Student: The target, a bacteriocin immunity protein from Cellulosilyticum, ends in a phenylalanine. How does the starting antibody Fv hold it?

The target sequence is: MKLSENPAFQGVDQDFVSRLETILSSANYKSNVEILGLLMAISNEANQKNIPFTPEMQLAILQYFKSQLPKNQRGQFDALVKMLSSKKGF

The starting design is: VH: QVQLVQSGSELKKPGASVRISCKASGYTFTKDDVNWVRQAPGQGLEWMGWIDTDKGIPTYAQAFTGRFVFSLDTSVNTAYLQINSLEAGDTAVYYCARRDHDDSDSKSYWGQGTLVTVSS VL: QSALTQPPSASGSPGQSVTISCTGTSSNVGFLDYVSWYQQHPGSAPKLIIYEVSKRPSGVPDRFSGSKSGNTASLTVSGLQAEDEADYYCSSFTMFQGFVFGGGTKLTVL

Predicted starting complex, target first:
């Protein structure tokens, strides 16, 4: 499902949504650190543009990103999520 | 014995810069990221970001993407936080911190904190 | 306001149990099992007491326990002692904002 079709993005600036789809589609060649930086940059842009960045939008973006990965790399996304929920931190 | 030892307190005027050091010992410095955490007087904790100690690549929380610069000198196992164009609102204690994840235990290590006071 | 909501204060008498809540969203506390709790006494750096929702670092007494249900994590301090009087912060990792802290809870031992 495209982000533009997701109900979480109803009424959101279409240029912002289109740029998100482009950025997320190109992210499958990036390292785990670069992906985190990319997701944080998306959040910063939404704030700068006064676009409400709801939990529903955030989950939709994560699900969209996972769907853009080759099927043999979707386990890598799940491992990233688990790694960040475990021992990396302070 | 793992330690993070920070530089001493600083008294600065608005518009100045400051550099806080965080010297690590007792572990392989490039193994874990160094995180920076701010605590304004009487306030809560605020994550500022981390620096990847292997590649030297910083990641900043949104509020800290401008005047704040993380850097390293791996020859002396030291991370740095530089704050440019100091404002009165930068008055806070600044901590460096890391987590050890090599075994089935998780241990958190924090520097002692560095107080930066910004006043005219 | 903080990304994670904690009550500003909590209290209990010696020997009692107190539970401190930490409410986030479906995209952070509800999404990841990465919730940590820190204890901070006045003038000291924070100390990690719970990681990964419910795990204790070695050296932390087992009267500290953590749990999560839905979007809310909880820290329970049982058998309250005077030294438990401190500020307590929850923390979570978020995919879009990095690490975030709750606003803190001042625990008073009566």
């Amino acid at each position: 499902m495209k982000l533009s079709e997701n109900p979480a993005f109803q009424g959101v600036d279409q240029d912002f949504v289109s740029r998100l789809e482009t950025i997320l589609s190109s992210a499958n060649y990036k390292s785990n650190v670069e992906i985190l930086g990319l997701l944080m940059a998306i959040s910063n842009e939404a704030n700068q543009k006064n676009i409400p960045f709801t939990p529903e939008m955030q989950l939709a973006i994560l699900q969209y990103f996972k769907s853009q990965l080759p099927k043999n790399q979707r386990g890598q996304f799940d491992a990233l999520v688990k790694m960040l929920s475990s021992k990396k931190g302070f | 014995q793992v330690q993070l030892v920070q530089s001493g307190s600083e008294l600065k005027k608005p518009g100045a810069s400051v550099r806080i050091s965080c010297k690590a010992s007792g572990y392989t410095f490039t193994k874990d990221d160094v995180n920076w955490v701010r605590q304004a007087p009487g306030q809560g904790l605020e994550w500022m970001g981390w620096i990847d100690t292997d590649k030297g690549i910083p990641t900043y929380a949104q509020a800290f993407t401008g005047r704040f610069v993380f850097s390293l000198d791996t020859s002396v196992n030291t991370a740095y936080l530089q704050i440019n164009s100091l404002e009165a609102g930068d008055t806070a204690v600044y901590y460096c911190a890391r987590r050890d994840h090599d075994d089935s235990d998780s241990k958190s290590y924090w520097g002692q904190g560095t107080l930066v006071t910004v006043s005219s | 306001q903080s990304a994670l909501t904690q009550p500003p204060s909590a209290s209990g008498s010696p020997g009692q149990s107190v539970t401190i809540s930490c409410t986030g969203t479906s995209s952070n506390v509800g999404f990841l099992d990465y919730v940590s709790w820190y204890q901070q006494h006045p003038g000291s750096a924070p100390k990690l007491i719970i990681y990964e929702v419910s795990k204790r670092p070695s050296g932390v007494p087992d009267r500290f326990s953590g749990s999560k249900s839905g979007n809310t994590a909880s820290l329970t301090v049982s058998g309250l002692q005077a030294e438990d009087e401190a500020d307590y912060y929850c923390s979570s990792f978020t995919m879009f904002q990095g690490f975030v802290f709750g606003g803190g809870t001042k625990l008073t031992v009566l």

Tutor: That residue, Phe90, sits between the variable domains, among heavy-chain Val37, Trp47 and Trp110 and light-chain Tyr38, Phe99 and Phe101. Nearby, target Lys88 forms a salt bridge with heavy-chain Asp33, while light-chain loops cover the target's helices. Numbering is sequential along each chain, not an antibody scheme. All structures and outcomes here are computational predictions, not measurements.

Student: Each trial mutates the template, the best design so far. Does light-chain S26D/F93I undermine what it does well?

Tutor: Yes, severely, the prediction says. In the template, light-chain Ser26 grazes target Pro55 and Leu59, and light-chain Phe93 rests against target Leu36 and Leu84. The variant cannot be placed reliably, so losing the ring or adding charge near hydrophobic residues are only possible causes.

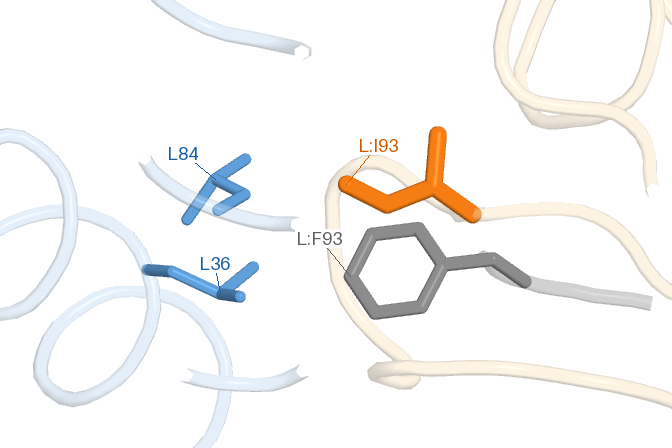
Light-chain F93I beside target Leu36 and Leu84, with the old side chain gray, the new one orange and target residues blue. The close-ups each come from a single predicted structure, whose polar contacts are dashed; a bond that most other predictions lack is treated as absent in the text.

Student: Is binding enhanced by light-chain S27V/F96W?

Tutor: No, predicted binding is diminished. Light-chain Ser27 hydrogen-bonds to target Gln58, which valine's side chain cannot do. Light-chain Phe96, in CDR-L3, nestles among target Leu39, Phe53, Gln58, Ile61 and Leu62. Tryptophan may be too large there, though the variant's placement is uncertain.

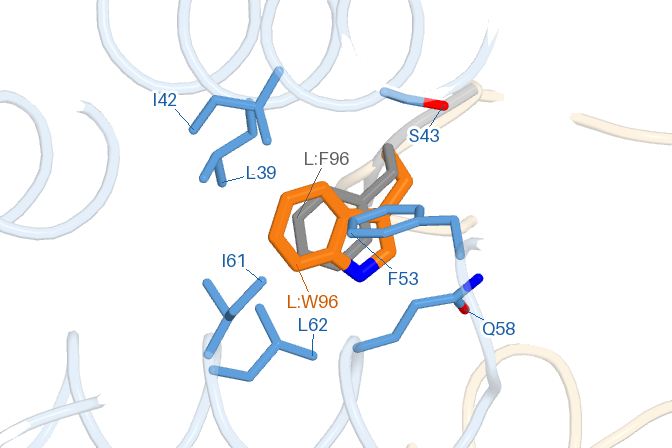
Light-chain F96W with target Leu39, Phe53, Gln58, Ile61 and Leu62.

Student: Would you estimate that light-chain Y34S/M95L improves, impairs or maintains binding?

Tutor: It likely improves predicted binding, and becomes the template. Light-chain Tyr34 touches target Ser85 and hydrogen-bonds to the target Lys88 backbone; serine only brushes Ser85. At light-chain 95, leucine keeps methionine's contacts with target Leu39 and Leu62, trading Leu80 and Leu84 for Val81. A less flexible hydrophobe may suit this patch, but either mutation could be responsible.

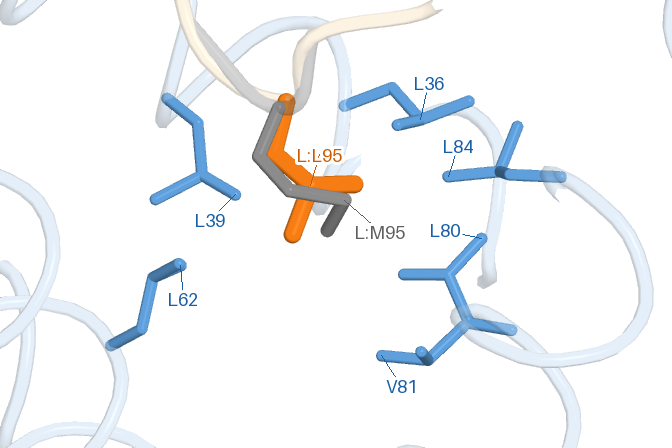
Light-chain M95L among target Leu39, Leu62, Leu80, Val81 and Leu84.

Student: Would heavy-chain W50K/light-chain F96Y make a stronger or weaker binder?

Tutor: Much weaker, as modelled, with no dependable bound structure. Heavy-chain Trp50, in CDR-H2, lies against target Leu36 and Lys88, so lysine might bring like charges together. Tyrosine at light-chain 96 would add a hydroxyl to a largely hydrophobic pocket.

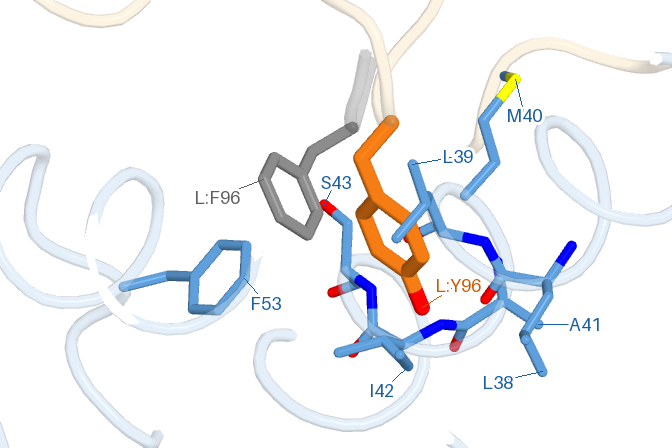
Light-chain F96Y, laid onto the earlier design's pose, near target Leu39, Ser43 and Phe53.

Student: Does light-chain D33E/T94N undermine the template?

Tutor: No, it builds on it, with a large predicted gain, and is carried forward. Neither light-chain Asp33 nor its glutamate replacement touches the target consistently. Nor does light-chain Thr94, but asparagine there hydrogen-bonds to target Gln58, while light-chain Gln97 loses its bond to target Ser43. The new pairing of amides plausibly helps, though an indirect contribution from the glutamate remains possible.

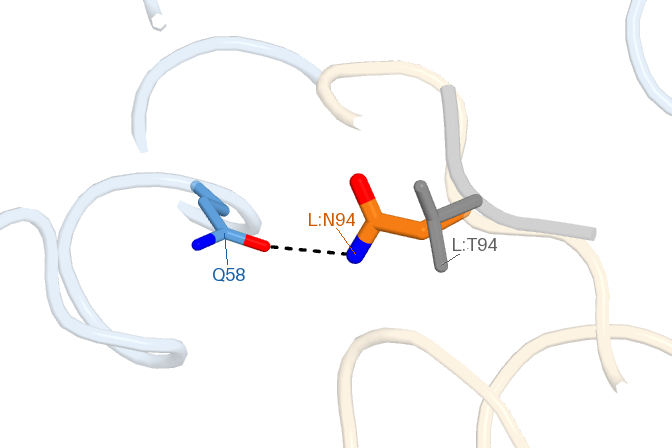
Light-chain T94N beside target Gln58.

Student: Does light-chain S27T/N94L enhance binding?

Tutor: No, computed binding falls sharply. Light-chain Ser27 and Asn94 both hydrogen-bond to target Gln58. Threonine only skims Pro55 and Gln58 on the target, despite keeping a hydroxyl, and leucine makes no lasting contact. Light-chain Phe31 also leaves target Leu59 and Leu62. I infer that the bonds to Gln58 help seat these loops.

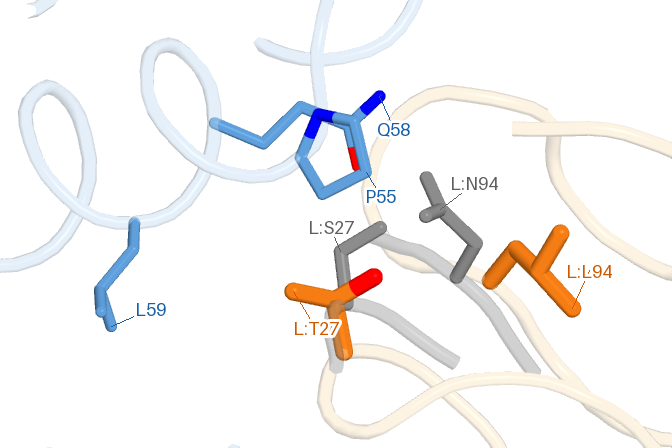
Light-chain S27T/N94L with target Pro55, Gln58 and Leu59.

Student: What is your estimate for light-chain S34G/G98W?

Tutor: It likely impairs binding badly, on the prediction. Light-chain 34 just brushes target Ser85 either way. Light-chain Gly98 grazes target Met40, whereas tryptophan presses against Leu36 and Met40. But heavy-chain Trp47 and Thr59 lose target Met40, and heavy-chain Trp50 loses target Leu36, so the new ring seems to displace existing partners.

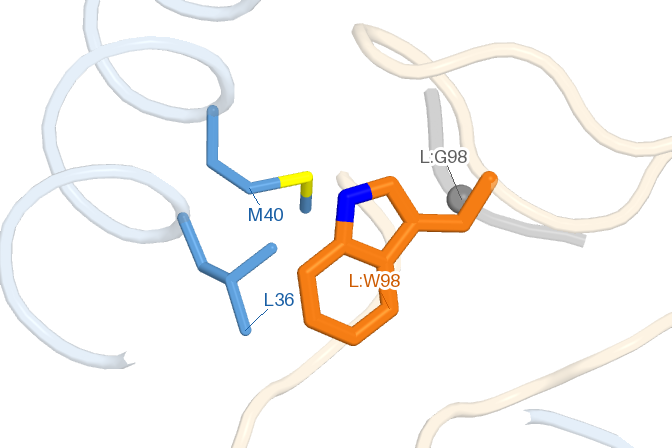
Light-chain G98W against target Leu36 and Met40.

Student: Stronger or weaker with light-chain G98N/F99I?

Tutor: Far weaker in the prediction, which settles on no trustworthy arrangement. Asparagine may crowd the space that light-chain Gly98 leaves beside target Met40. Isoleucine removes the flat ring of light-chain Phe99, which lies along the target's tail at Lys88, Gly89 and Phe90.

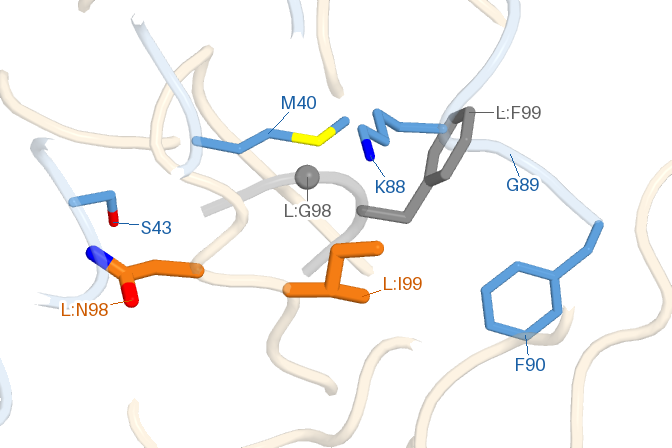
Light-chain G98N/F99I near target Met40, Lys88, Gly89 and Phe90.

Student: Does light-chain L95M/G98I undermine the interface?

Tutor: Yes, heavily, as computed, and the binding position becomes unclear. In this template, light-chain Leu95 contacts target Leu62 and Val81. Methionine is accommodated there in the starting design, so I suspect the isoleucine more. Light-chain 98 may need glycine's small size or backbone freedom.

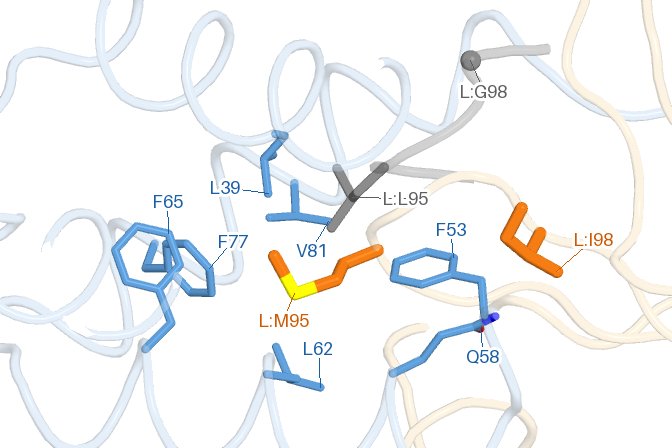
Light-chain L95M/G98I with target Leu39, Leu62 and Val81.

Student: Is binding enhanced by heavy-chain W50D/light-chain S27Y?

Tutor: No, it is predicted to be greatly diminished. Aspartate might seem a partner for target Lys88, yet it makes no stable contact where tryptophan meets Leu36 and Lys88, and heavy-chain Asp33 loses its salt bridge. Light-chain Tyr27 reaches target Leu59, giving up serine's hold on Pro55 and Gln58. Both sides of the interface are disturbed.

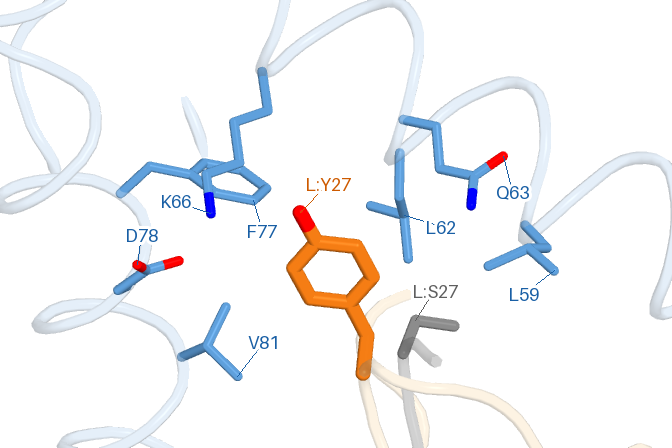
Light-chain S27Y, with the old binder laid onto the new pose, near target Leu59 and Leu62.

Student: Does heavy-chain A97P/light-chain L95F improve, impair or maintain binding?

Tutor: It likely maintains predicted binding, so the template stays. Heavy-chain 97 touches target Phe90 as alanine or proline. Light-chain Phe95 keeps target Leu62 and Val81 and adds Leu39, Phe77 and Leu84. However, heavy-chain Asn35 and Arg99 lose their hydrogen bonds to the backbone of target Gly89 and Phe90, respectively. The gains and losses may cancel.

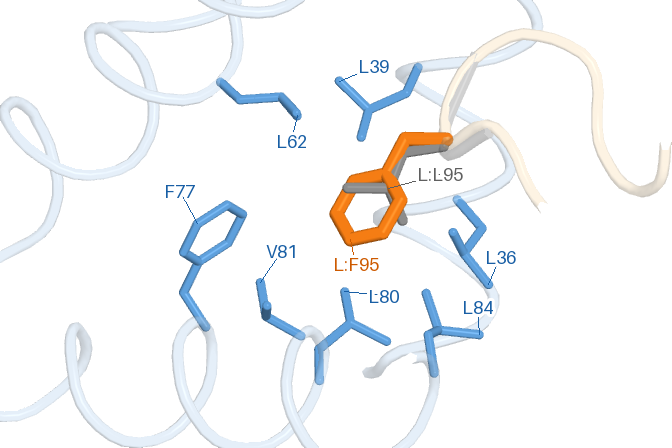
Light-chain L95F among target Leu39, Leu62, Phe77, Val81 and Leu84.

Student: Would you call heavy-chain R99T/light-chain F96L stronger or weaker?

Tutor: Weaker by a wide predicted margin, with no reliable placement. Heavy-chain Arg99, in CDR-H3, lies along target Gly89 and hydrogen-bonds to the Phe90 backbone, probably beyond threonine's reach. Leucine keeps light-chain 96 hydrophobic but may underfill the pocket by target Phe53.

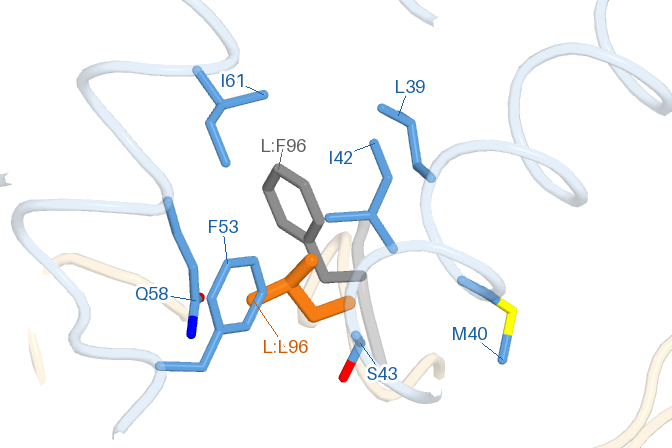
Light-chain F96L, laid onto the earlier design's pose, near target Leu39, Phe53 and Ile61.

Student: Is the template undermined by light-chain L95V/F99H?

Tutor: No, it keeps pace in the prediction, without replacing the template. Light-chain Val95 retains target Leu62 and swaps Val81 for Leu39. Light-chain His99 still meets target Phe90 and hydrogen-bonds to the Lys88 backbone, although heavy-chain Asn35 loses its bond to target Gly89 and light-chain Phe93 leaves target Leu36. A polar ring apparently can stand in for phenylalanine here.

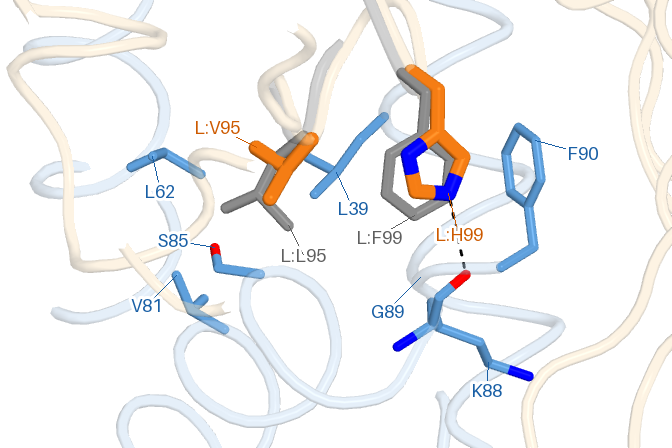
Light-chain L95V/F99H with target Leu39, Leu62, Lys88 and Phe90.

Student: Does light-chain F93H/F96W enhance binding?

Tutor: No, modelled binding drops steeply, and the variant's position is unresolved. Light-chain Phe93 sits against target Leu36 and Ser85, and histidine may be too polar for the leucine. Tryptophan at light-chain 96 again accompanies a loss, consistent with a snug pocket, though it is never tested alone.

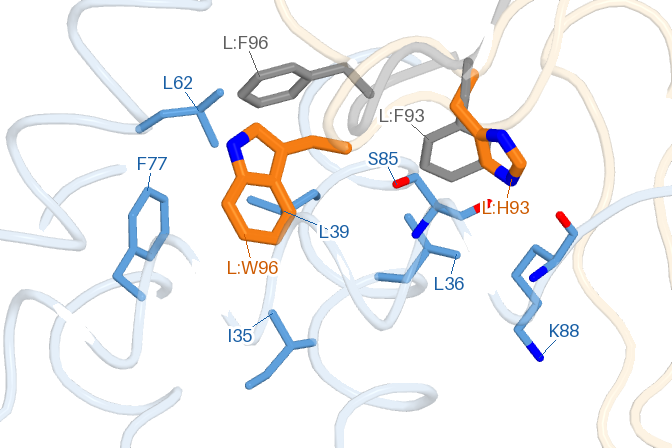
Light-chain F93H/F96W, laid onto the earlier design's pose, near target Leu36, Leu39 and Leu62.

Student: How would you estimate heavy-chain W50Q/T59W?

Tutor: The prediction is that it strongly impairs binding. Heavy-chain Gln50 gains hydrogen bonds to target Lys88 but lacks tryptophan's contact with Leu36. Heavy-chain 59 meets target Met40 before and after, while heavy-chain Trp47 loses it. Light-chain Glu52 gains a bond to target Ser86, but light-chain Ser27 and Phe31 slip off target Pro55 and Leu59. The added bonds apparently cannot repay the lost hydrophobic contact.

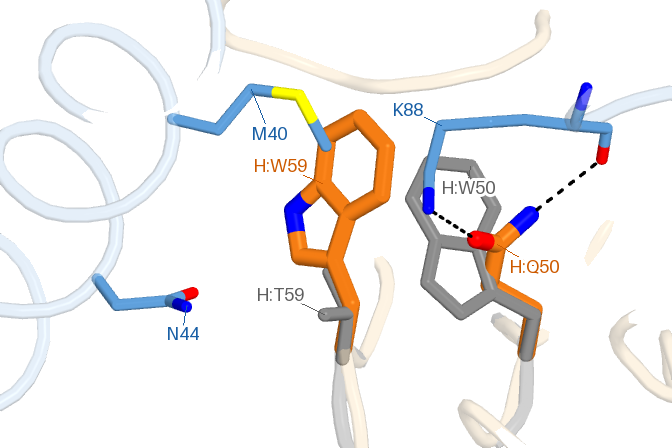
Heavy-chain W50Q/T59W, with the old binder laid onto the new pose, near target Met40, Asn44 and Lys88.

Student: Is light-chain F93M/L95W a stronger or weaker binder?

Tutor: Much weaker, by computation. Light-chain Met93 keeps target Leu36 and exchanges Ser85 for Leu84. Light-chain Trp95 reaches the same target residues as the tolerated phenylalanine: Leu39, Leu62, Phe77, Val81 and Leu84. The contacts do not explain this drop.

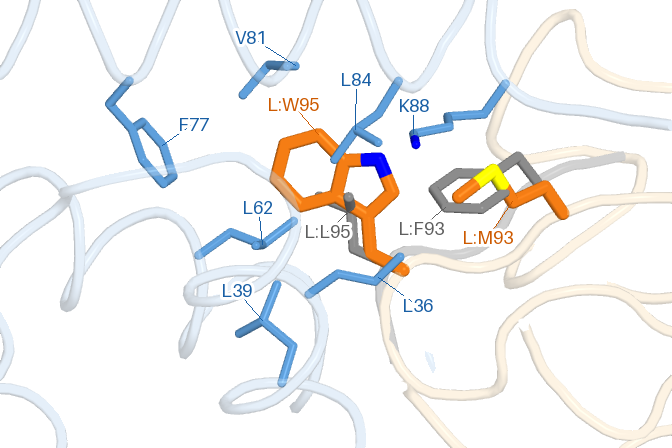
Light-chain F93M/L95W among target Leu36, Leu39, Leu62, Phe77 and Leu84.

Student: Does heavy-chain R99L/S108N undermine the template?

Tutor: Yes, the predicted loss is large. Leucine only grazes target Lys87, abandoning arginine's grip on Gly89 and Phe90. Heavy-chain Asn108 lacks even serine's faint touch on target Phe90. The heavy-chain Asp33 salt bridge and Asn35 backbone bond also disappear, suggesting that the target's tail shifts out of place.

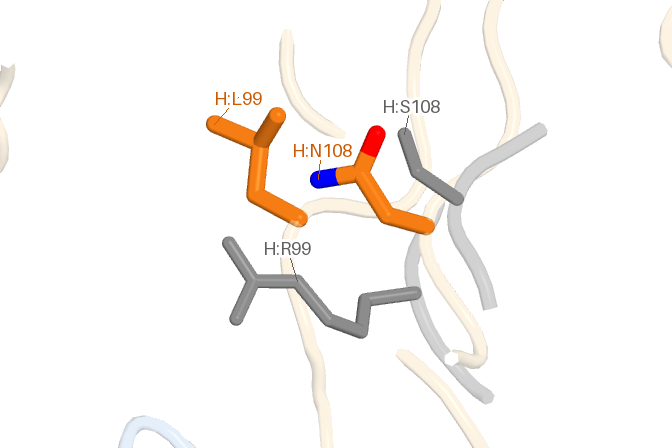
Heavy-chain R99L/S108N, with the old binder laid onto the new pose and no target residue close enough to draw.

Student: Which design is best overall?

Tutor: The one carrying light-chain D33E/Y34S/T94N/M95L. It is predicted to bind far better than the start, with a confidently modelled interface.

Its sequence is: VH: QVQLVQSGSELKKPGASVRISCKASGYTFTKDDVNWVRQAPGQGLEWMGWIDTDKGIPTYAQAFTGRFVFSLDTSVNTAYLQINSLEAGDTAVYYCARRDHDDSDSKSYWGQGTLVTVSS VL: QSALTQPPSASGSPGQSVTISCTGTSSNVGFLESVSWYQQHPGSAPKLIIYEVSKRPSGVPDRFSGSKSGNTASLTVSGLQAEDEADYYCSSFNLFQGFVFGGGTKLTVL

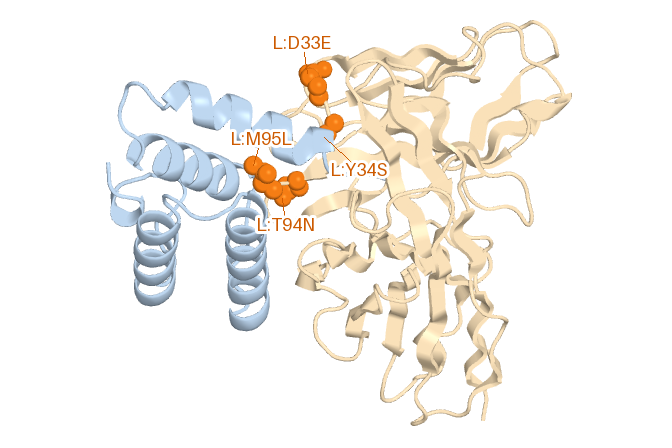
The whole final complex, with the target pale blue, the binder pale orange and side chains that differ from the start as orange spheres.

Student: So what does this target want from a binder?

Tutor: The predictions favor enclosing target Phe90 between the domains, with heavy-chain Asn35 and Arg99 and light-chain Tyr38 bonding to the tail's backbone, and acidic heavy-chain Asp33 pairing with target Lys88. A ring suits light-chain 99, whether phenylalanine or histidine.

On the helices, they favor phenylalanine at light-chain 96 beside target Phe53, and a hydrophobe at light-chain 95 beside target Leu62, where leucine, valine and phenylalanine all appear in comparable designs. Target Leu36 is best served by the aromatic heavy-chain Trp50 and light-chain Phe93, and target Gln58 by small hydrogen-bonding partners, light-chain Ser27 and Asn94.

They argue against enlarging light-chain Gly98, shortening heavy-chain Arg99, putting polar or charged residues at heavy-chain 50, or adding contacts that displace existing ones. Because the mutations come in pairs, each single-position preference remains an inference.